# Tuning a minibinder against a thioredoxin family protein

The target is a thioredoxin family protein from Parabasalia.

Target sequence: MEHPVNLSLFNGTFDELSNVVGGANGLVVTVFGAHWCPPCKRYAEALPSIAIEYPKVTFLQINADESVELVQHYGIFSIPHTKFLKAGQGNQIQELAAITGFDLSQIKTKIQQYGN

Starting binder: MEKYRELKEALEKLKEIMRRYYDDGDEDFEKALEEIKEALEDVVEDFGDESAEEIYDQFLYAYENPKNEEDEEEVMQLASSVIFQLKLLLKKEQ

Predicted structure:
Amino acid sequence: MEHPVNLSLFNGTFDELSNVVGGANGLVVTVFGAHWCPPCKRYAEALPSIAIEYPKVTFLQINADESVELVQHYGIFSIPHTKFLKAGQGNQIQELAAITGFDLSQIKTKIQQYGN
Amino acid sequence: MEKYRELKEALEKLKEIMRRYYDDGDEDFEKALEEIKEALEDVVEDFGDESAEEIYDQFLYAYENPKNEEDEEEVMQLASSVIFQLKLLLKKEQ
Repeated sequence: MEHPVNLSLFNGTFDELSNVVGGANGLVVTVFGAHWCPPCKRYAEALPSIAIEYPKVTFLQINADESVELVQHYGIFSIPHTKFLKAGQGNQIQELAAITGFDLSQIKTKIQQYGN
Repeated sequence: MEKYRELKEALEKLKEIMRRYYDDGDEDFEKALEEIKEALEDVVEDFGDESAEEIYDQFLYAYENPKNEEDEEEVMQLASSVIFQLKLLLKKEQ
């Protein structure tokens, strides 16, 4: 069974997220979800195939039940929630777009737009 | 506070109902959805804020007016959103 190298769980702090984005050399897609949430589970099931299709993009899955700091920092009020990020100046994070809900067509459109 | 603890317990019950729906692949979808609707109604009535009540109203409308199988996905998205809004009330207490 193949596991895409560009897809991983992230359970760190905002500072740690800044380090990941700064080191990624491209688009970073974060997906906030939870195991009890049916559309989040459909997203999680689709995500490996998406990661294989876009191997230069970094995908981070974030557990919204446990990543309280990030949920509060970003003001996330519904899941699944997708953020499209890249490095800004000084290891800062630049948010390019966000999507609420699981919409595969819209997600792929944003990846194509920002993923170079 | 006792209301905070009651909300936490109610949310764990809701999460379990939602988890069983997806994991078990219940062939009696209407019965599973009725269980979800009844559990949401109770928790929103007892603990909901304006945001949770507004999303619950959208859920209830979608639940009562199904047009096709895509409406089932919308119903589950709205249910998940109600649960997440209620969960945000707990984060201020921890």

Every structure and binding outcome here is a computer prediction, untested by experiment.

## Design 1: M18E, Q77H, F84N

In the starting binder, Met18 rests on the target's Pro38, and Gln77 hydrogen-bonds to the backbone of target Ile79. Phe84, on the binder's fourth helix, sits among the target's Trp36, Ala64, Val71 and Ile76 through Ile79.

Predicted affinity falls sharply, and no reliable complex emerges. A small, polar asparagine probably cannot fill that greasy pocket, though the other mutations may share the blame.

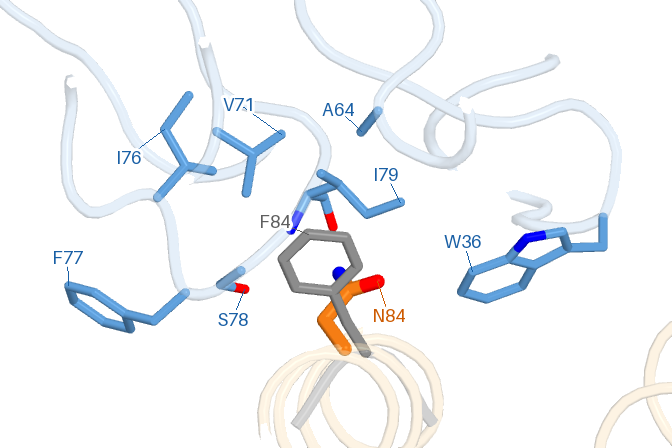
F84N, overlaid on the starting pose, near target Trp36, Val71 and Phe77, with the old side chain gray, the new one orange and target residues blue. In every panel, a dashed line is a polar contact in that particular model; the description keeps to bonds found in a majority of the models.

## Design 2: F84K, K91F

The binder's pocket-filling Phe84 becomes lysine, while Lys91, which lies against target Val68, becomes phenylalanine.

Again predicted affinity plunges, and the binder's placement is uncertain. Burying a charge among nonpolar side chains is costly, which makes F84K the likelier cause.

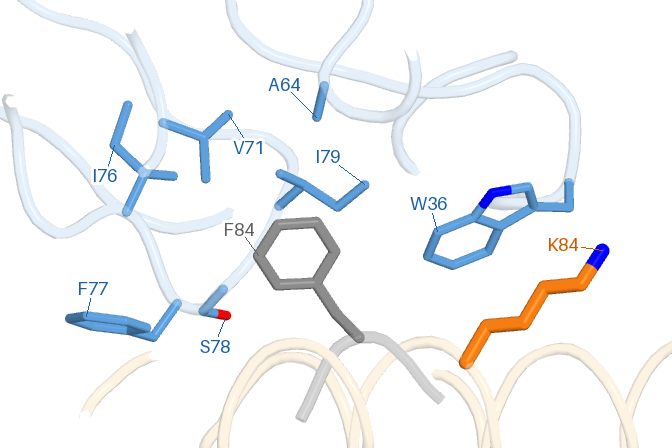
F84K among target Trp36, Val71, Ile76 and Ile79.

## Design 3: K15R, D23E, F84H

Two mutations preserve charge: binder Lys15 touches target Trp36 and pairs with Asp65, while binder Asp23 pairs with target Lys41. The third puts histidine in place of Phe84.

The result is a steep fall in predicted affinity, with no trustworthy pose. Histidine is aromatic but smaller and more polar than phenylalanine, so a ring alone may not satisfy the pocket.

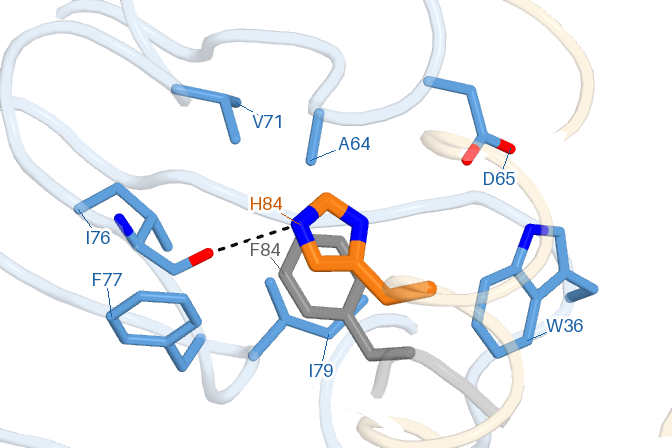
F84H beside target Trp36, Asp65 and Phe77.

## Design 4: K15Y, K87L

Binder Lys15 and Lys87 both form salt bridges with target Asp65, and both are replaced with uncharged residues.

Predicted affinity holds about level, so the starting binder stays. Tyr15 packs against target Trp36 and Leu87 against Asp65. The bridges appear dispensable, or else this packing compensates.

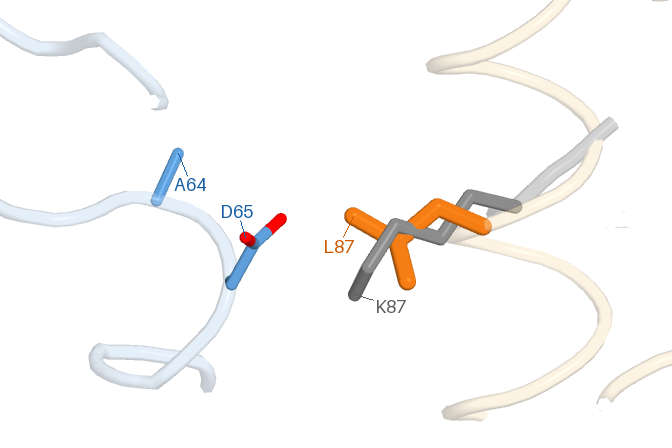
K87L next to target Ala64 and Asp65.

## Design 5: S80I, I83L

On the fourth helix, binder Ser80 only grazes the target's Trp36-to-Pro39 stretch, and Ile83 leans on Trp36.

Predicted affinity rises, making this the best design so far. Ile80 reaches target Trp36, Pro39 and Ile79, while Leu83 keeps the tryptophan contact. The gain plausibly comes from covering nonpolar surface that serine left open.

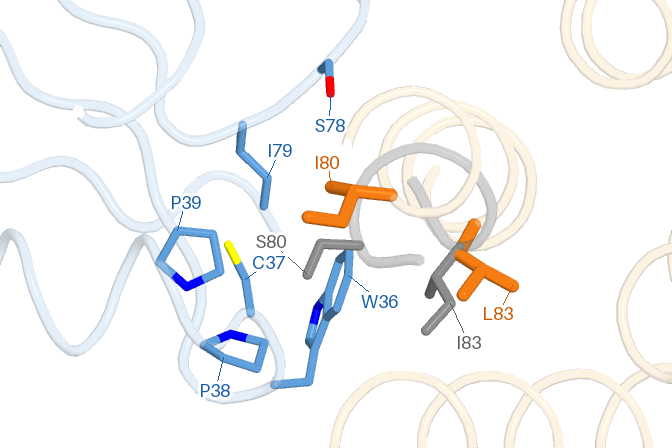
S80I and I83L facing target Trp36, Pro39 and Ile79.

## Design 6: L11F, I80S, L83K

Binder Leu11, Ile80 and Leu83 all touch target Trp36. Here they become a larger ring, the original serine and a charged lysine.

Predicted affinity collapses, along with confidence in the pose. The starting binder managed with Ser80, so crowding from Phe11 or the charge on Lys83 probably contributes.

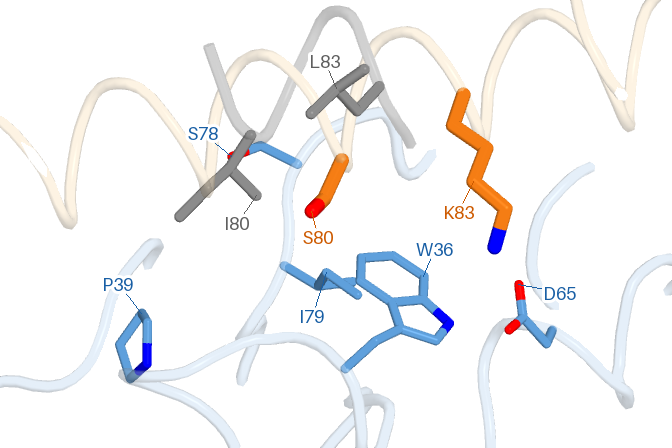
I80S and L83K near target Trp36, Pro39 and Asp65.

## Design 7: L14D, Y22S, L88Y

In the best design so far, Leu14 contacts target Trp36, Tyr22 contacts Arg42, and Leu88 contacts Val71.

Predicted affinity falls, and the mutations are dropped. Asp14 loses hold of the tryptophan, Ser22 touches target Pro38, and Tyr88 shifts to target Gln72. Binder Asp23 gains a salt bridge with Lys41, but that apparently cannot repay the lost hydrophobic packing.

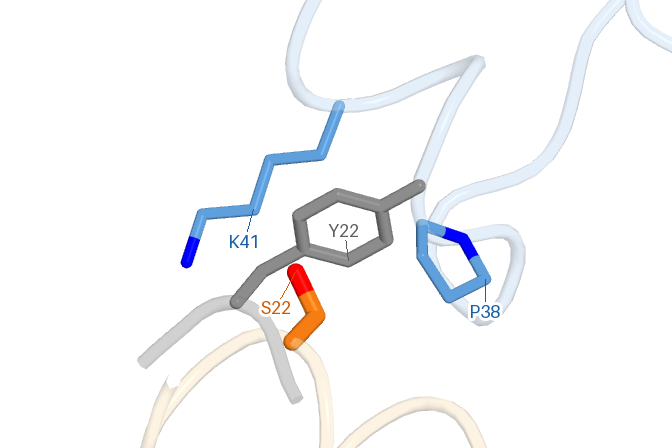
Y22S near target Pro38 and Lys41, with the previous binder overlaid on the new pose.

## Design 8: L11H, K15Y

Both mutations lie on the binder's first helix, where Leu11 and Lys15 flank target Trp36.

This pair lowers predicted affinity. Tyr15 contacts target His35 and Trp36, but His11 hardly reaches the tryptophan. Since design 4 tolerated K15Y, suspicion falls on the histidine or on the combination.

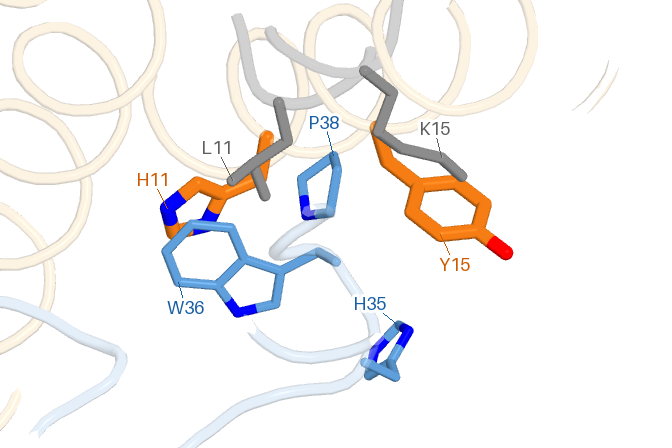
K15Y and L11H around target His35, Trp36 and Pro38.

## Design 9: L11E, M18V

Binder Leu11, against target Trp36, becomes glutamate. Met18, against target Pro38, shrinks to valine.

Predicted affinity is essentially unchanged, and design 5 stays ahead. Val18 still meets the proline, while Glu11 makes no lasting contact. Losing the Leu11 contact can evidently be tolerated, so that loss alone is a weak explanation for design 8.

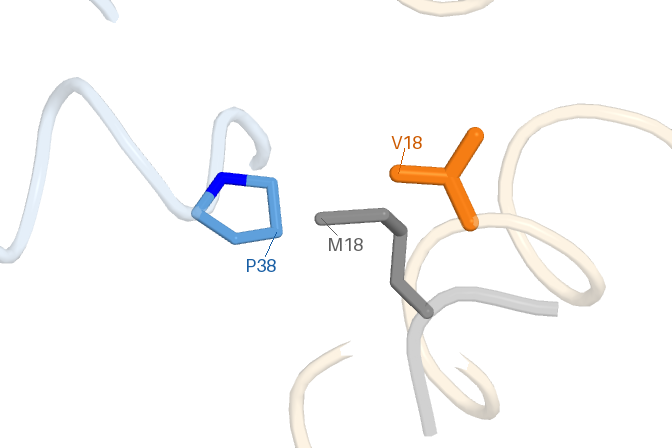
M18V at target Pro38, with the previous binder overlaid on the new pose.

## Design 10: Q77M, S81V

Binder Gln77 and Ser81 both hydrogen-bond to target Ser78, and Gln77 also bonds to the Ile79 backbone. Both become nonpolar.

Predicted affinity drops heavily, leaving no dependable pose. Neither replacement can make those bonds, which probably strands polar groups on the target's loop without partners.

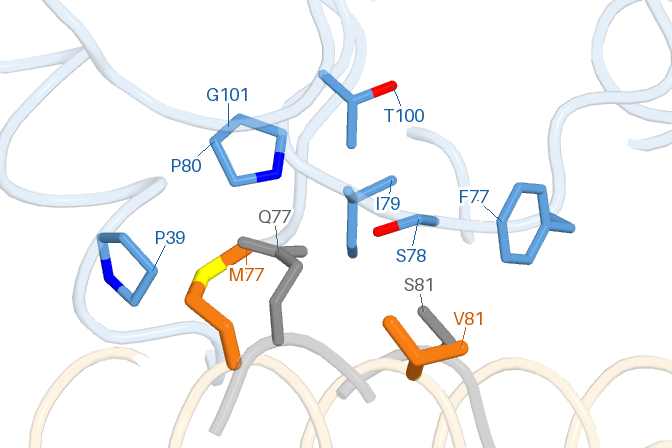
Q77M and S81V along target Phe77, Ser78 and Ile79.

## Design 11: K15E, E73D

Binder Lys15, lying on target Trp36, reverses its charge. Glu73, which has no stable target contact, shortens to aspartate.

Predicted affinity rises, and this becomes the best design so far. Glu15 still packs on Trp36 but sits near the similarly charged target Asp65, and Asp73 just brushes target Arg42. These contacts do not explain the gain.

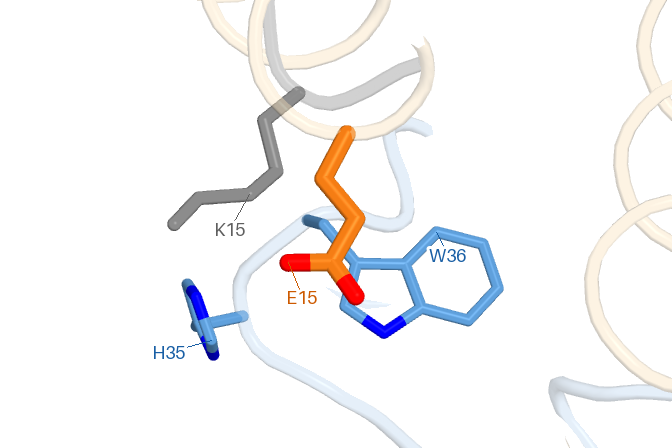
K15E beside target His35 and Trp36, with the previous binder overlaid on the new pose.

## Design 12: E15I, Q77M, F84W

This design replaces binder Glu15 on target Trp36, removes Gln77's hydrogen bonds to target Ser78 and Ile79, and enlarges Phe84 in its pocket.

Predicted affinity declines. Ile15 stays on Trp36, Met77 moves to target Pro39 and Pro80, and Trp84 occupies the pocket with an added hydrogen bond to target Asp65. However, binder Met18, Ile80 and Leu88 each lose packing. The larger ring may nudge the binder out of place, or the glutamine's bonds may be missed.

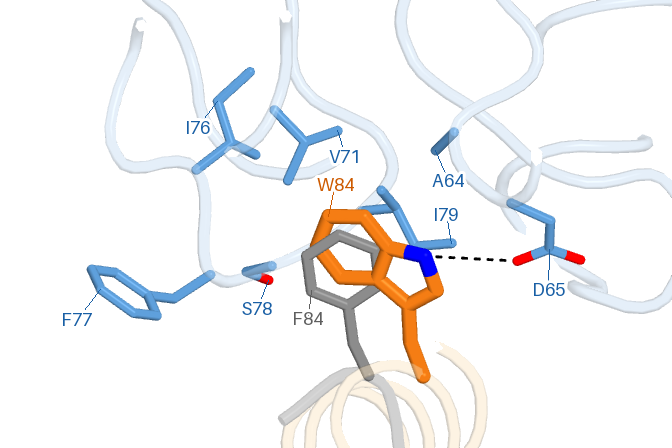
F84W among target Asp65, Val71, Phe77 and Ile79.

## Design 13: Y22W, Q85W, K91V

Each original binder residue combines packing with a hydrogen bond: Tyr22 to target Glu45, Gln85 to the Phe77 backbone, and Lys91 to the Asp65 backbone.

Predicted affinity barely moves, so design 11 is kept. The bonds disappear, but Trp22 still covers target Pro38, Lys41 and Arg42, Trp85 meets Phe77, and Val91 meets Val68. Packing seems sufficient at these sites.

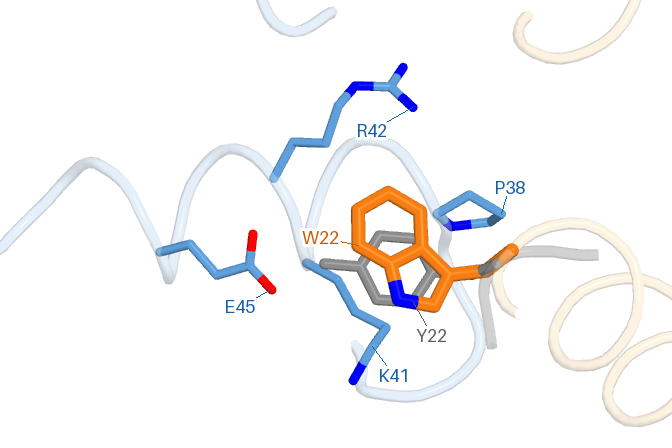
Y22W by target Pro38, Lys41, Arg42 and Glu45.

## Design 14: M18L, S81D, K92L

Binder Met18 touches target Trp36 and Pro38, Ser81 hydrogen-bonds to target Ser78, and Lys92 has no settled partner.

Up goes predicted affinity, and all three mutations carry forward. Asp81 keeps the bond and also packs against Ser78, while Leu92 reaches target Val68 and Gln72. Leu18 only skims Pro38, so the gain more likely comes from the fourth helix.

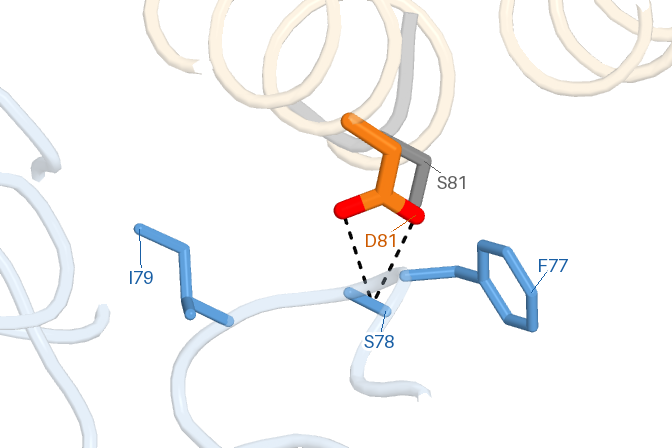
S81D alongside target Phe77, Ser78 and Ile79.

## Design 15: R19S, P66A

Neither binder Arg19, on the first helix, nor Pro66, on the third, is in steady contact with the target.

Predicted affinity climbs, giving a new best design so far. Ser19 hydrogen-bonds to target Lys41, and binder Tyr22 gains contacts with Lys41 and Glu45. Removing a positive charge near that lysine may help. Ala66 remains off the interface, so any effect would be indirect.

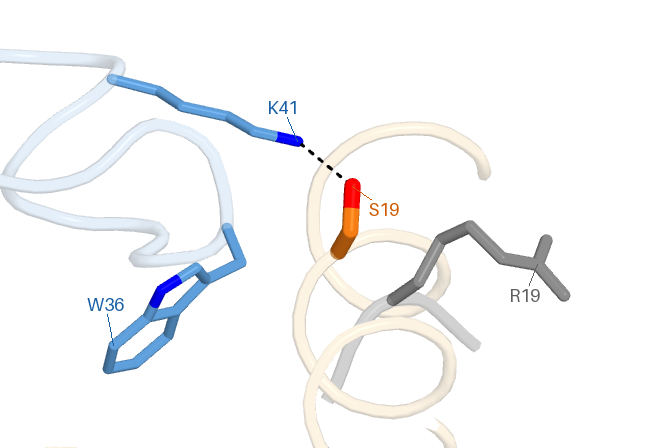
R19S near target Trp36 and Lys41.

## Design 16: E15K, D23P

Binder Glu15, on target Trp36 and near Asp65, reverts to lysine. Asp23, a loop residue salt-bridged to target Lys41, becomes proline.

Predicted affinity falls a long way. Lys15 retains Trp36 and Pro23 touches target Pro38, but binder residues 19, 22 and 23 all let go of Lys41. Earlier designs accommodated Lys15, so the proline may be distorting the loop as well as removing its charge.

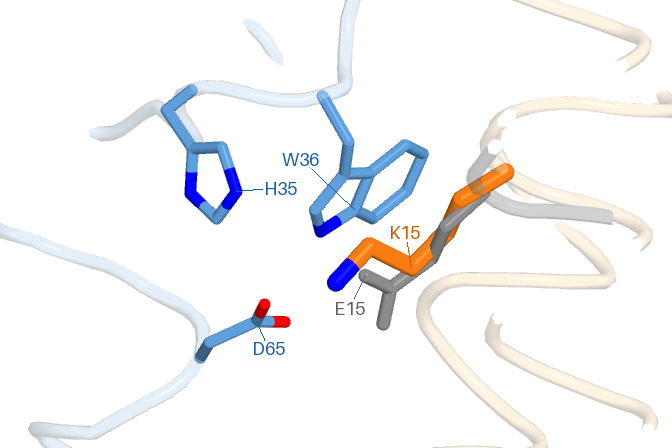
E15K near target His35, Trp36 and Asp65.

## Design 17: K13L, V43A, M76I

Binder Lys13 and Val43 have no regular contact with the target, while Met76 rests on its Pro38.

Predicted affinity rises, and this takes over as the best design so far. None of the new side chains holds the target. Instead, binder Leu18 and Tyr21 settle onto Pro38 as Tyr22 leaves it. The helices may have repacked, but the contacts offer no clear cause.

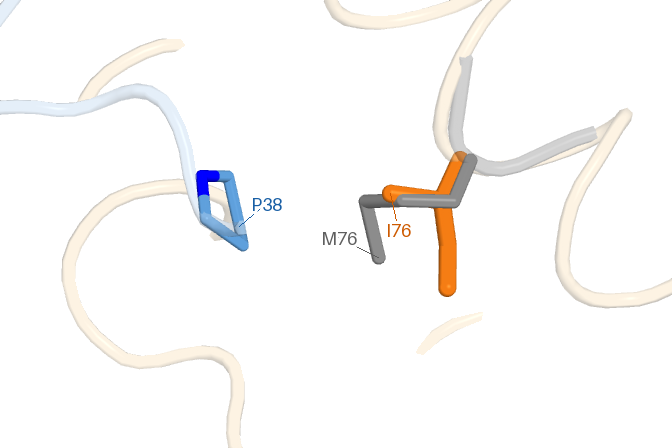
M76I and target Pro38.

## Design 18: I80M, Q85Y, L88V

Binder Ile80 spans target Trp36 through Pro39 and Ile79. Gln85 packs and hydrogen-bonds at target Phe77, and Leu88 covers Val68 and Val71.

A large fall in predicted affinity follows. Met80 loses Pro38 and Ile79, Tyr85 disengages, and the shorter Val88 scarcely reaches either valine. Loosening several points along the main binding helix probably adds up.

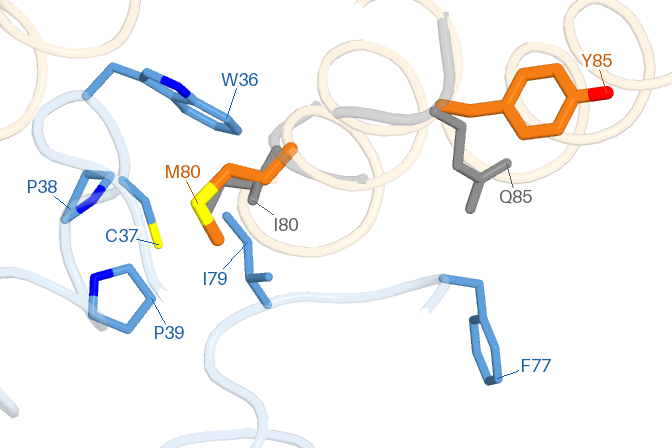
I80M and Q85Y near target Trp36, Pro39, Phe77 and Ile79.

## The final binder

Design 17 is the best overall, combining the mutations from designs 5, 11, 14, 15 and 17. Its modelled interface is confident, and its predicted affinity is far above that of the starting binder.

Final sequence: MEKYRELKEALELLEEILSRYYDDGDEDFEKALEEIKEALEDAVEDFGDESAEEIYDQFLYAYENAKNEEDEDEVIQLAIDVLFQLKLLLKLEQ

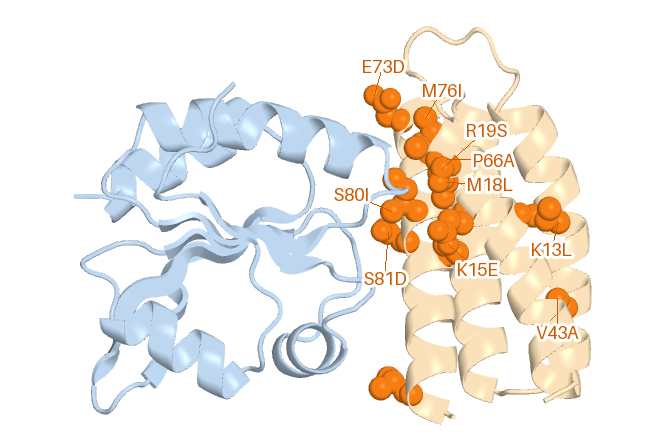
The final complex, with the target pale blue, the binder pale orange and side chains that differ from the start as orange spheres.

## What this target wants

The predictions favor a hydrophobic face on the binder's fourth helix. Phe84 fills the pocket between target Trp36, Val71 and Ile79, with Ile80 and Leu83 covering the Trp36 region and Leu88 and Leu92 extending over Val68.

Beside that face, they favor hydrogen-bonding side chains: binder Gln77 for the target's Ile79 backbone and Asp81 for its Ser78. Around the binder's first helix and loop, the preferred combination has Glu15 on target Trp36, Leu18 and Tyr21 on Pro38, and a small Ser19 and acidic Asp23 near Lys41. Salt bridges to target Asp65 appear optional.

Mutations were always made in groups, so individual effects remain inferences. Still, the predictions argue against replacing binder Phe84, especially with a polar or charged residue, making positions 77 and 81 both nonpolar, putting charges at 14 or 83, shortening Leu88, or placing proline at 23.